Reshaping a minibinder for a bacterial DUF370 protein

The surface this binder covers on its target, a bacterial DUF370 domain-containing protein, is a largely hydrophobic stretch of beta strands flanked by helices. The 94-residue minibinder pairs its first strand with one of the target's and rests its last helix alongside. Nothing here is measured: structures and binding effects alike are computational predictions.

The target: MFLHIGGDYMVFTKDIVAIIDMERSTVSQDTRNFLKTSEEEGFIVNVDENELPKSIIITQGKYSNKVYLSPISTTTLYKRFMKKE

The starting binder: PIILFLNNPTPALAAGVGLAVVQKGGKIPRKIAKEIIKEVKKAIKEGKKVVELDLRLRDASRKDIEDAINILDEFFPPSEDVERIKRVLRFLYQ

Co-folded model of the target and the binder:
Amino acid sequence: MFLHIGGDYMVFTKDIVAIIDMERSTVSQDTRNFLKTSEEEGFIVNVDENELPKSIIITQGKYSNKVYLSPISTTTLYKRFMKKE
Amino acid sequence: PIILFLNNPTPALAAGVGLAVVQKGGKIPRKIAKEIIKEVKKAIKEGKKVVELDLRLRDASRKDIEDAINILDEFFPPSEDVERIKRVLRFLYQ
């Protein structure tokens, strides 16, 4: 079962470990710098580079082991997940 | 909020030792671990695989988060769900 996380990206719900609010998860500027550095090294996928990220999707599973930055809020993503369940 | 997705949460996951036995770390790591343990146990009682966490990490150091991870390792039996919790915490202390 897929969850659409913005742009052309879909993720298997079984691979989802966590969905994190960008504002609530950030404790310091160091975390934001880590995200940018990790994106440049290919560990993080920015789903829509033209929009400010609102959520972080951590995956670890059969089809994805990446971290995604999505312009879609955690609330909206959770609602989409609940509709598919 | 942090929305945590458990893979196979069983009563065995909730059967860890009491928090009074856990003596690692200072006040902050114990608070983080206690909140996670509380919400995971609640979700298992309710038959849910999804746990909503509201962790207060702005005062937490990298060491506090590492200590919280060690507390969770001592409290929970080994499982994929414990590894999921730890992956979230490791991401946050980067």

Each step makes a set of substitutions in the running best, which at first is the starting design. Substitutions are always in the binder.

Is Phe5Tyr/Leu57Ile predicted to bind worse than the running best? Yes, far worse. Phe5, on the binder's first strand, nestles among the target's Ile16, Val17, Ala18, Ile19 and Phe81, while Leu57 sits in a loop without a lasting contact. The variant has no reliable docked position. Tyrosine's hydroxyl may be unwelcome in this oily patch, though the two changes cannot be separated.

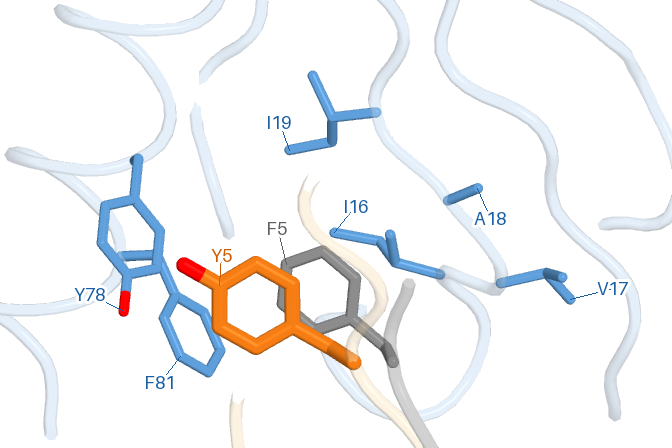
Phe5Tyr overlaid on the earlier pose near target Val17, Ile19 and Phe81, with the old side chain gray, the new one orange and target residues blue. Here and below, any dashes link polar atoms that lie close in one sampled model; the text counts only contacts that most of the models share.

Does Leu55Trp/Phe91Val hold the target more tightly in the model? Seemingly not; its grip loosens greatly. Phe91, on the binder's last helix, reaches the target's Ile20, Leu35, Ile56, Ile58 and Val67. Valine is probably too short to span that surface, and no convincing complex emerges. Loop residue Leu55 has no regular target partner, but a bulky tryptophan there could contribute too.

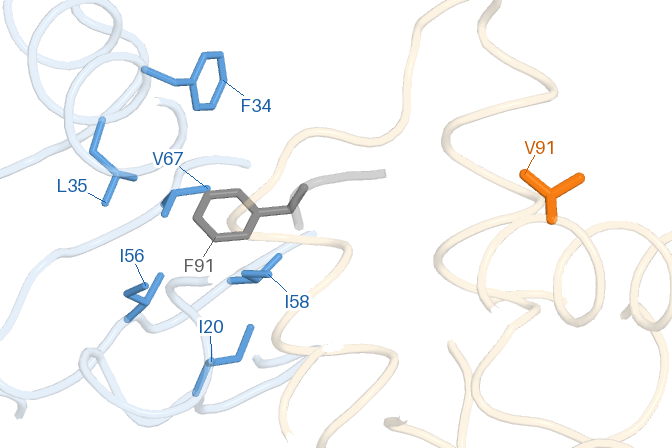
Phe91Val overlaid on the earlier pose, with target Ile20, Leu35, Ile56, Ile58 and Val67.

For predicted binding, is Ile2Leu/Phe91Leu an upgrade or a downgrade? A downgrade. On the first strand, Leu2 meets the target's Ile20 just as isoleucine does. Leu91 keeps target Ile58 and Val67 and adds Phe34, but lets go of Ile20, Leu35 and Ile56, while the binder's Arg87 slips off Ile58. The smaller side chain at 91 looks the likelier cause.

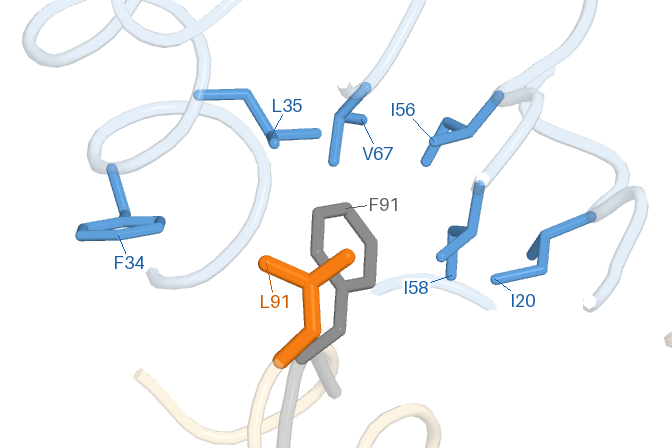
Phe91Leu with target Ile20, Phe34, Leu35, Ile56, Ile58 and Val67.

Is Ile2Asp/Val88Asn a predicted improvement over the running best? No, it is a long way backward. Ile2 leans on the target's Ile20, and Val88, on the last helix, grazes target Val17, Ala18, Ile20 and Ile58. The model cannot place the variant with confidence, plausibly because both polar replacements would shed water without finding good hydrogen-bond partners.

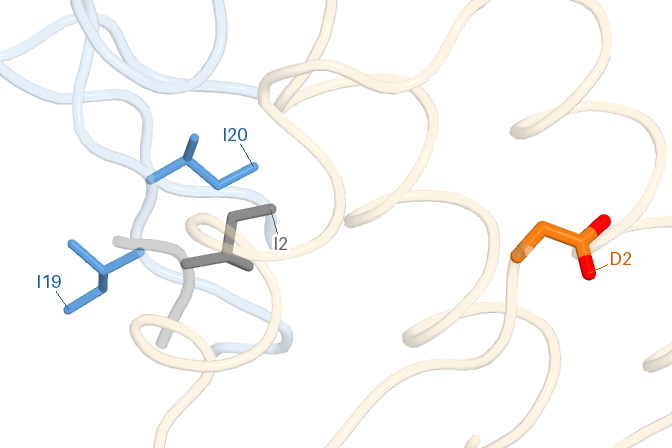
Ile2Asp overlaid on the earlier pose beside target Ile19 and Ile20.

Does Ile2Thr/Arg84Gly hurt computed binding? Yes, badly. Threonine offers the target's Ile20 less hydrophobic surface. Arg84, on the last helix, hydrogen-bonds to the target backbone at Lys14 and Ile16 and lies against Val17; glycine has no side chain to offer and tends to loosen helices. Either change could explain why no clear pose remains.

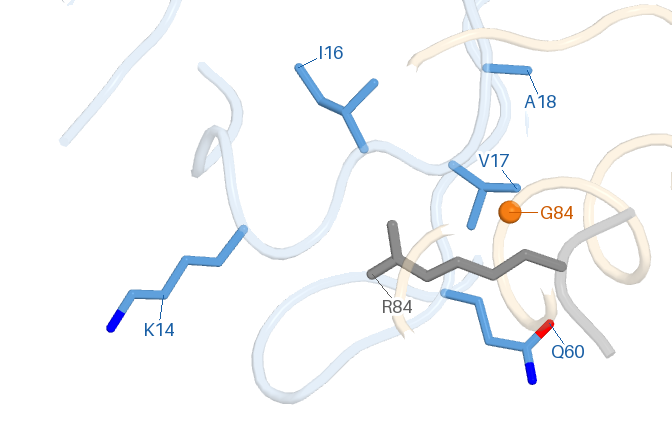
Arg84Gly overlaid on the earlier pose near target Lys14, Ile16 and Val17.

If Ile3Met/Leu92Pro were the only difference from the running best, would predicted binding stay the same? No, it would fall sharply. The binder's Ile3 pairs its backbone with target Ile19 and touches Tyr78, while Leu92 covers target Ile20. Methionine is less inclined to form strands, and proline probably disrupts the end of the last helix. The resulting placement is too uncertain to read contacts from.

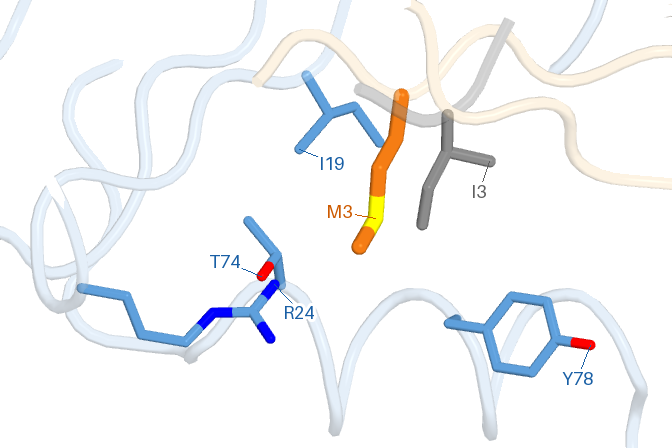
Ile3Met with target Ile19, Arg24, Thr74 and Tyr78.

Is Val50Glu/Val88Gly expected to bind worse than the running best? Yes, much worse. Val50, on the binder's second strand, sits against the target's Tyr78 and Phe81 rings, where a carboxylate is probably a poor fit. Glycine at 88 also removes a light hydrophobic contact and may weaken the helix. The variant finds no dependable pose.

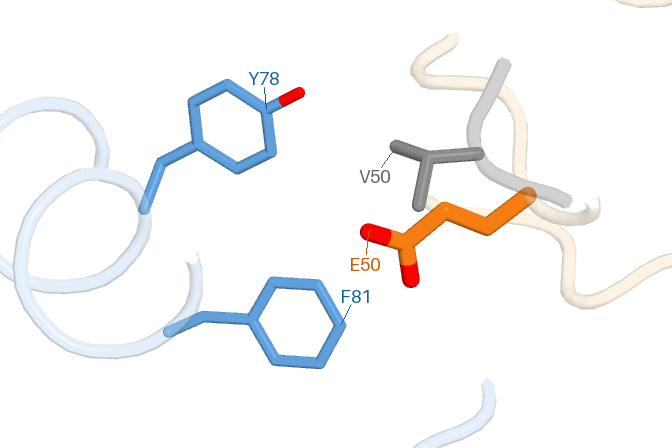
Val50Glu overlaid on the earlier pose beside target Tyr78 and Phe81.

Is Phe5Arg/Leu55Met modelled to hold on more tightly? Seemingly not; its grip loosens. Arg5 keeps the backbone bond to target Val17 and the contact with Phe81, reaches Lys14 and forms a salt bridge with Glu85. It gives up packing against Ile16, Val17, Ala18 and Ile19, however, and the new charge pair apparently cannot make up for that. Met55, like the leucine, makes no lasting contact.

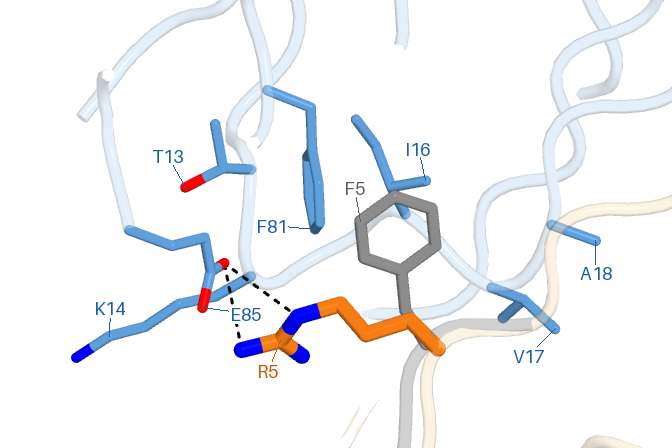
Phe5Arg with target Lys14, Ile16, Val17, Phe81 and Glu85.

Is Phe5Glu/Asp54Trp/Arg84Tyr/Gln94Leu a computed upgrade or downgrade? A steep downgrade, with no trustworthy complex. Glutamate brings a charge to Phe5's hydrophobic patch, tyrosine replaces the arginine that bonds to the target backbone, and leucine replaces the terminal glutamine beside target Phe34. Loop residue Asp54 has no steady partner. Position 5 is a natural suspect, but four simultaneous changes leave the cause open.

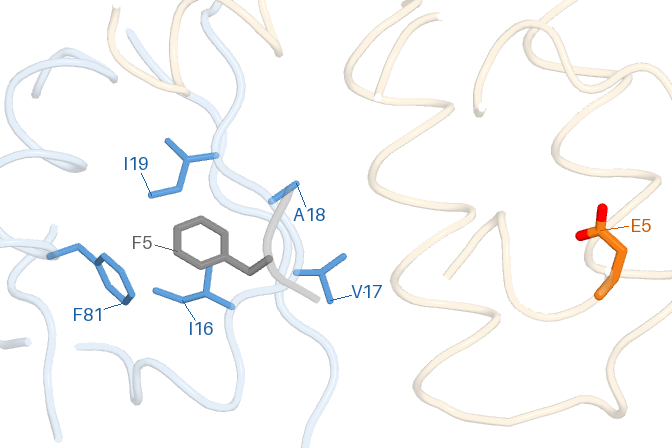
Phe5Glu overlaid on the earlier pose among target Ile16, Val17, Ala18, Ile19 and Phe81.

Does Asp54Glu/Leu55Lys/Arg87Lys/Leu92Phe improve on the running best in the predictions? No, it falls far behind. Arg87, on the last helix, hydrogen-bonds to target Gln60 and the Thr59 backbone and rests on Ile58. Lysine keeps the charge but lacks arginine's broad bonding head, and Phe92 may crowd target Ile20. The two loop positions have no regular contacts to lose, and the variant's docking is too unsure to settle the matter.

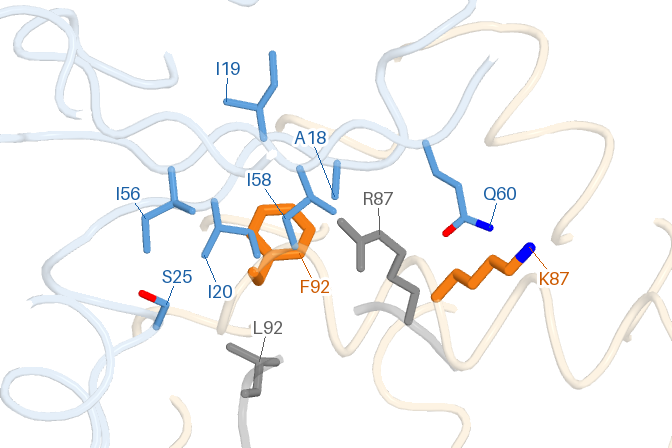
Arg87Lys and Leu92Phe overlaid on the earlier pose near target Ile20, Ile56, Ile58 and Gln60.

Does Pro1Met/Lys49Glu hurt predicted binding? No, it helps, and this variant becomes the running best. At the binder's tip, Met1 keeps proline's backbone bond to target Asp21 and trades packing there for Thr74 and Thr75, which a longer, flexible side chain can reach. In a loop, Glu49 meets target Phe81, where lysine has no steady contact.

The pose also shifts: the binder's Ile3, Asn7 and Pro11 gain contacts with target Thr74, Lys14 and Val17 respectively, while Arg84 moves to Thr59, Gln60 and Asn65. The benefit may come from this reseating as much as from either side chain.

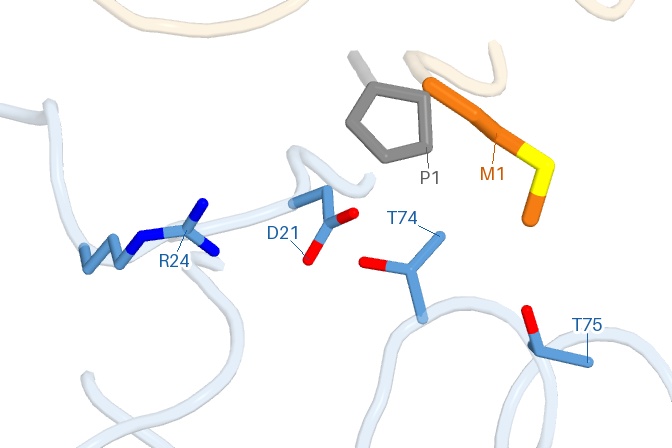
Pro1Met with target Asp21, Arg24, Thr74 and Thr75.

With Leu4Glu/Asp81Ala as the only difference, would computed binding remain the same? No, it would drop greatly. Leu4 only brushes target Val17 and Ala18, but it belongs to the pairing strand, where a charge may disturb the binder's own packing. Alanine at 81, on the last helix, removes the side chain that hydrogen-bonds to target Gln60. No credible binding arrangement survives.

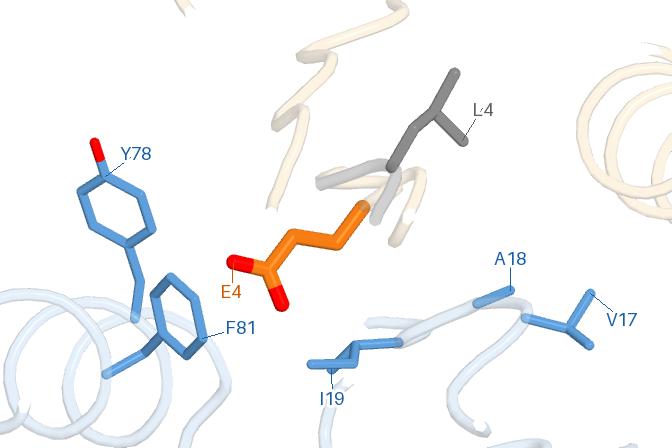
Leu4Glu near target Val17, Ala18 and Ile19.

Is Ile3Trp/Leu57Val worse at binding than the running best, as modelled? Yes, worse. Trp3 retains isoleucine's contacts and adds packing on target Ile19, while position 57 swaps target Ile20 for Thr26 and a backbone bond to Asp21. Meanwhile the binder's Met1 loses target Thr74 and Thr75, and Val50 loses Tyr78. The large indole may be displacing its neighbors.

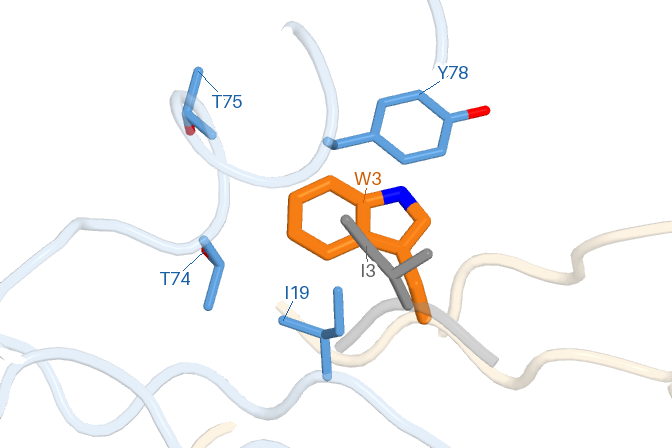
Ile3Trp with target Ile19, Thr74, Thr75 and Tyr78.

Is Arg56Tyr/Arg84Lys predicted to grip the target more tightly? Seemingly not; its hold weakens. Loop position 56 makes no lasting contact with either side chain. Arg84 hydrogen-bonds to target Gln60 and the backbones of Thr59 and Asn65, whereas Lys84 merely rests on Val17. The pose moves, and new contacts with target Thr26 and Tyr78 apparently fail to offset leaving the Gln60 region.

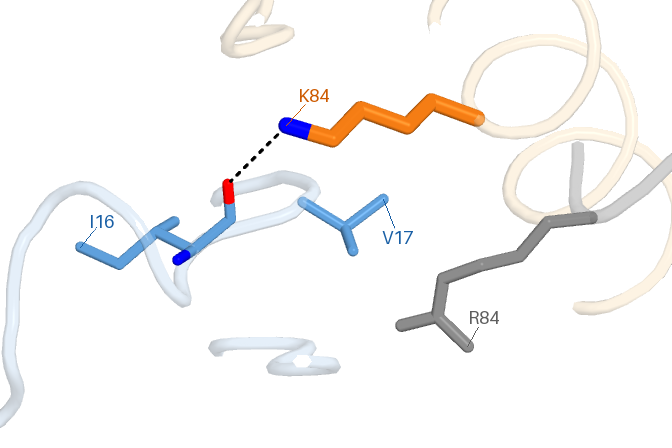
Arg84Lys near target Ile16 and Val17, with the old binder laid onto the new pose.

Is Leu4Val/Glu80Gly/Leu92Ile/Tyr93Trp an expected upgrade or downgrade? A downgrade. At the end of the last helix, Ile92 presses more closely on target Ile20 and bonds to the Ser28 backbone, and Trp93 newly touches Ser28. Val4 remains marginal, and Gly80 loses a faint contact with target Gln60. As the binder shifts, its Asn7, Pro11 and Leu19 leave target Lys14, Val17 and Ile20, which may outweigh the local gains.

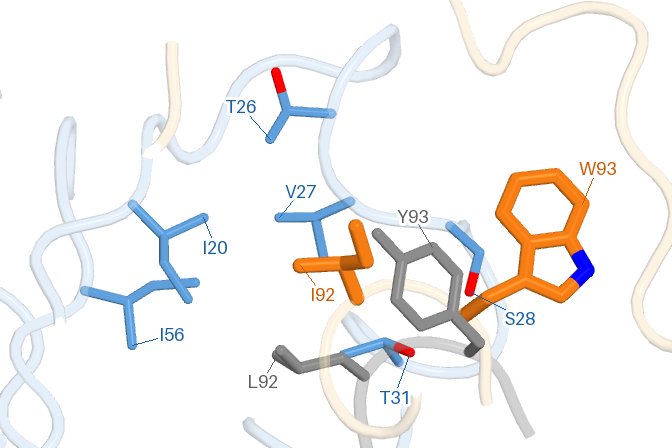
Leu92Ile and Tyr93Trp with target Ile20, Ser28 and Ile56.

Is Asp81Lys/Arg84Phe a modelled improvement over the running best? Yes, an improvement, and both substitutions carry forward. Lys81 lies against target Gln60 in place of aspartate's hydrogen bond. Phe84 forgoes arginine's hydrogen bonds but spreads across target Phe43, Gln60, Asn65 and Lys66, suggesting that a flat ring suits this patch in the present pose. The binder's Asp59 also gains bonds to target Ser28, so the ring cannot take sole credit.

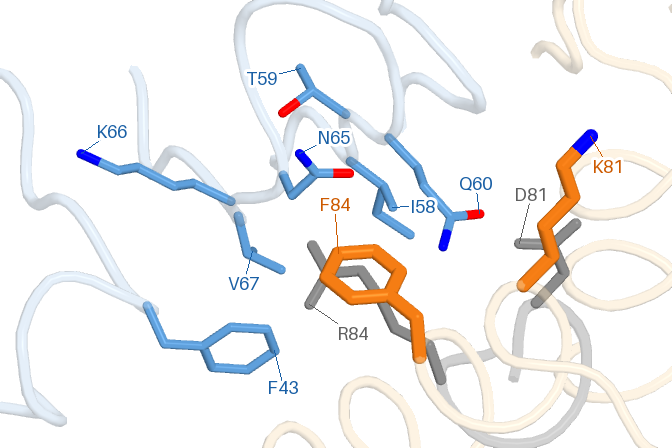
Arg84Phe and Asp81Lys with target Phe43, Gln60, Asn65 and Lys66.

Is Leu4Phe/Arg87Leu expected to hurt binding? Yes, severely. Arg87 now lies along target Phe43, and leucine has neither its reach nor its charge. Phenylalanine may also be too bulky for the strand position that skims target Val17 and Ala18. These light contacts do not by themselves explain why the variant has no well-defined pose.

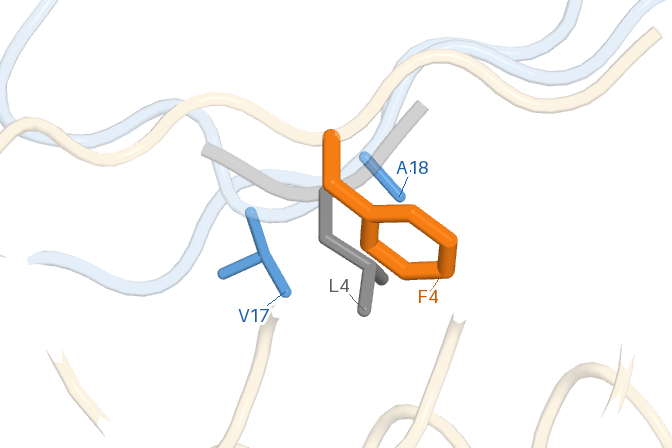
Leu4Phe beside target Val17 and Ala18.

If Pro11Ser/Lys41Arg/Val50Thr/Asp59Lys were the only difference, would predicted binding hold level? No, it would increase, making this the running best. On the first helix, Ser11 keeps proline's contact with target Val17 and now hydrogen-bonds to Gln60. Thr50, shaped much like valine, stays against target Tyr78 and Phe81 while adding a hydrogen bond to Tyr78. Arg41, on the second helix, has no steady contact, and Lys59 abandons aspartate's loop contacts with target Val27, Ser28 and Thr31. The two new hydroxyls are plausible contributors, though neither is tested alone.

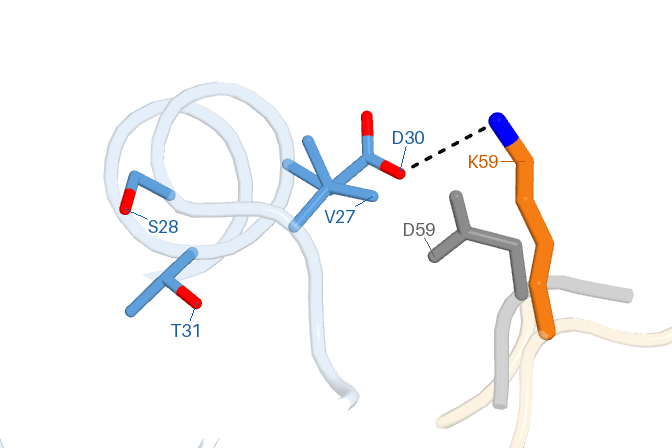
Asp59Lys with target Val27, Ser28, Asp30 and Thr31.

Is Leu19Met/Glu39Lys predicted to bind worse than the running best? No, they are comparable, and the running best stays. Met19, on the first helix, touches target Ile20 as leucine does, and position 39, on the second helix, has no lasting partner with either charge. The binder's Leu57 loses target Ile20 and its Phe84 loses Val67, at little apparent cost.

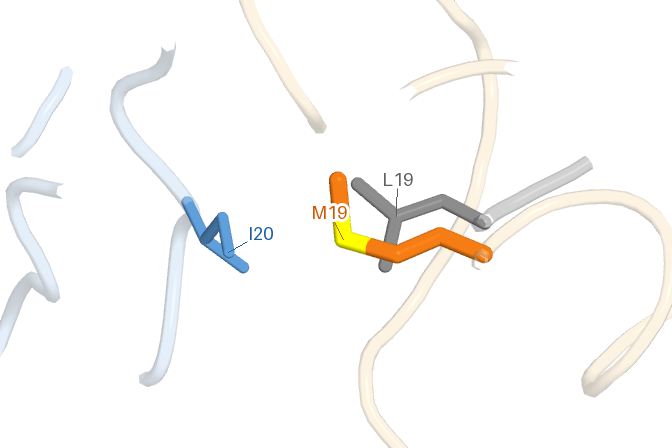
Leu19Met beside target Ile20.

The best design overall carries Pro1Met/Pro11Ser/Lys41Arg/Lys49Glu/Val50Thr/Asp59Lys/Asp81Lys/Arg84Phe. It is predicted to bind far better than the starting design, through a confidently modelled interface.

Its sequence: MIILFLNNPTSALAAGVGLAVVQKGGKIPRKIAKEIIKEVRKAIKEGKETVELDLRLRKASRKDIEDAINILDEFFPPSEKVEFIKRVLRFLYQ

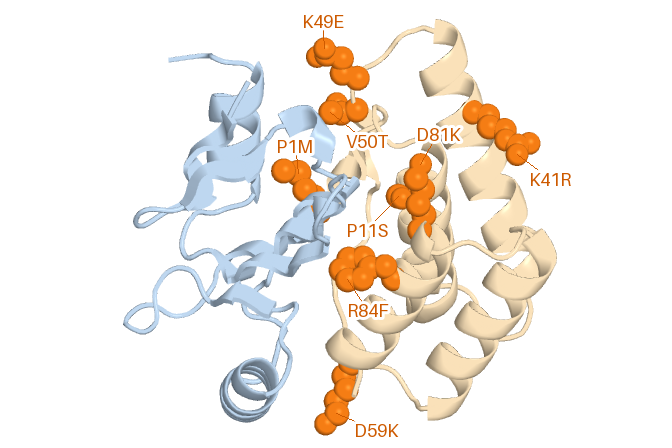
The whole final complex, with the target pale blue, the binder pale orange and side chains that differ from the start as orange spheres.

So what does this target want? The predictions favor a binder whose positions 1, 3 and 5 pair through their backbones with target Asp21, Ile19 and Val17. That segment does best with hydrophobic side chains: methionine at 1 reaching target Thr74 and Thr75, isoleucines at 2 and 3, leucine at 4, and phenylalanine at 5 against Ile19 and Phe81. Nearby, they favor small hydroxyl side chains with a partner in reach, Ser11 for target Gln60 and Thr50 for Tyr78.

On the last helix, the predictions favor phenylalanines at 84 and 91, both meeting target Phe43 in the final pose, with Val88 on Ile58 and Val67, Leu92 on Phe34 and Ile56, and Arg87 forming a salt bridge with Glu41. They disfavor charges on the pairing strand, extra bulk at 3, a smaller side chain at 91, and glycine or proline in that helix. Since every step combines substitutions, these preferences are inferences from whole variants.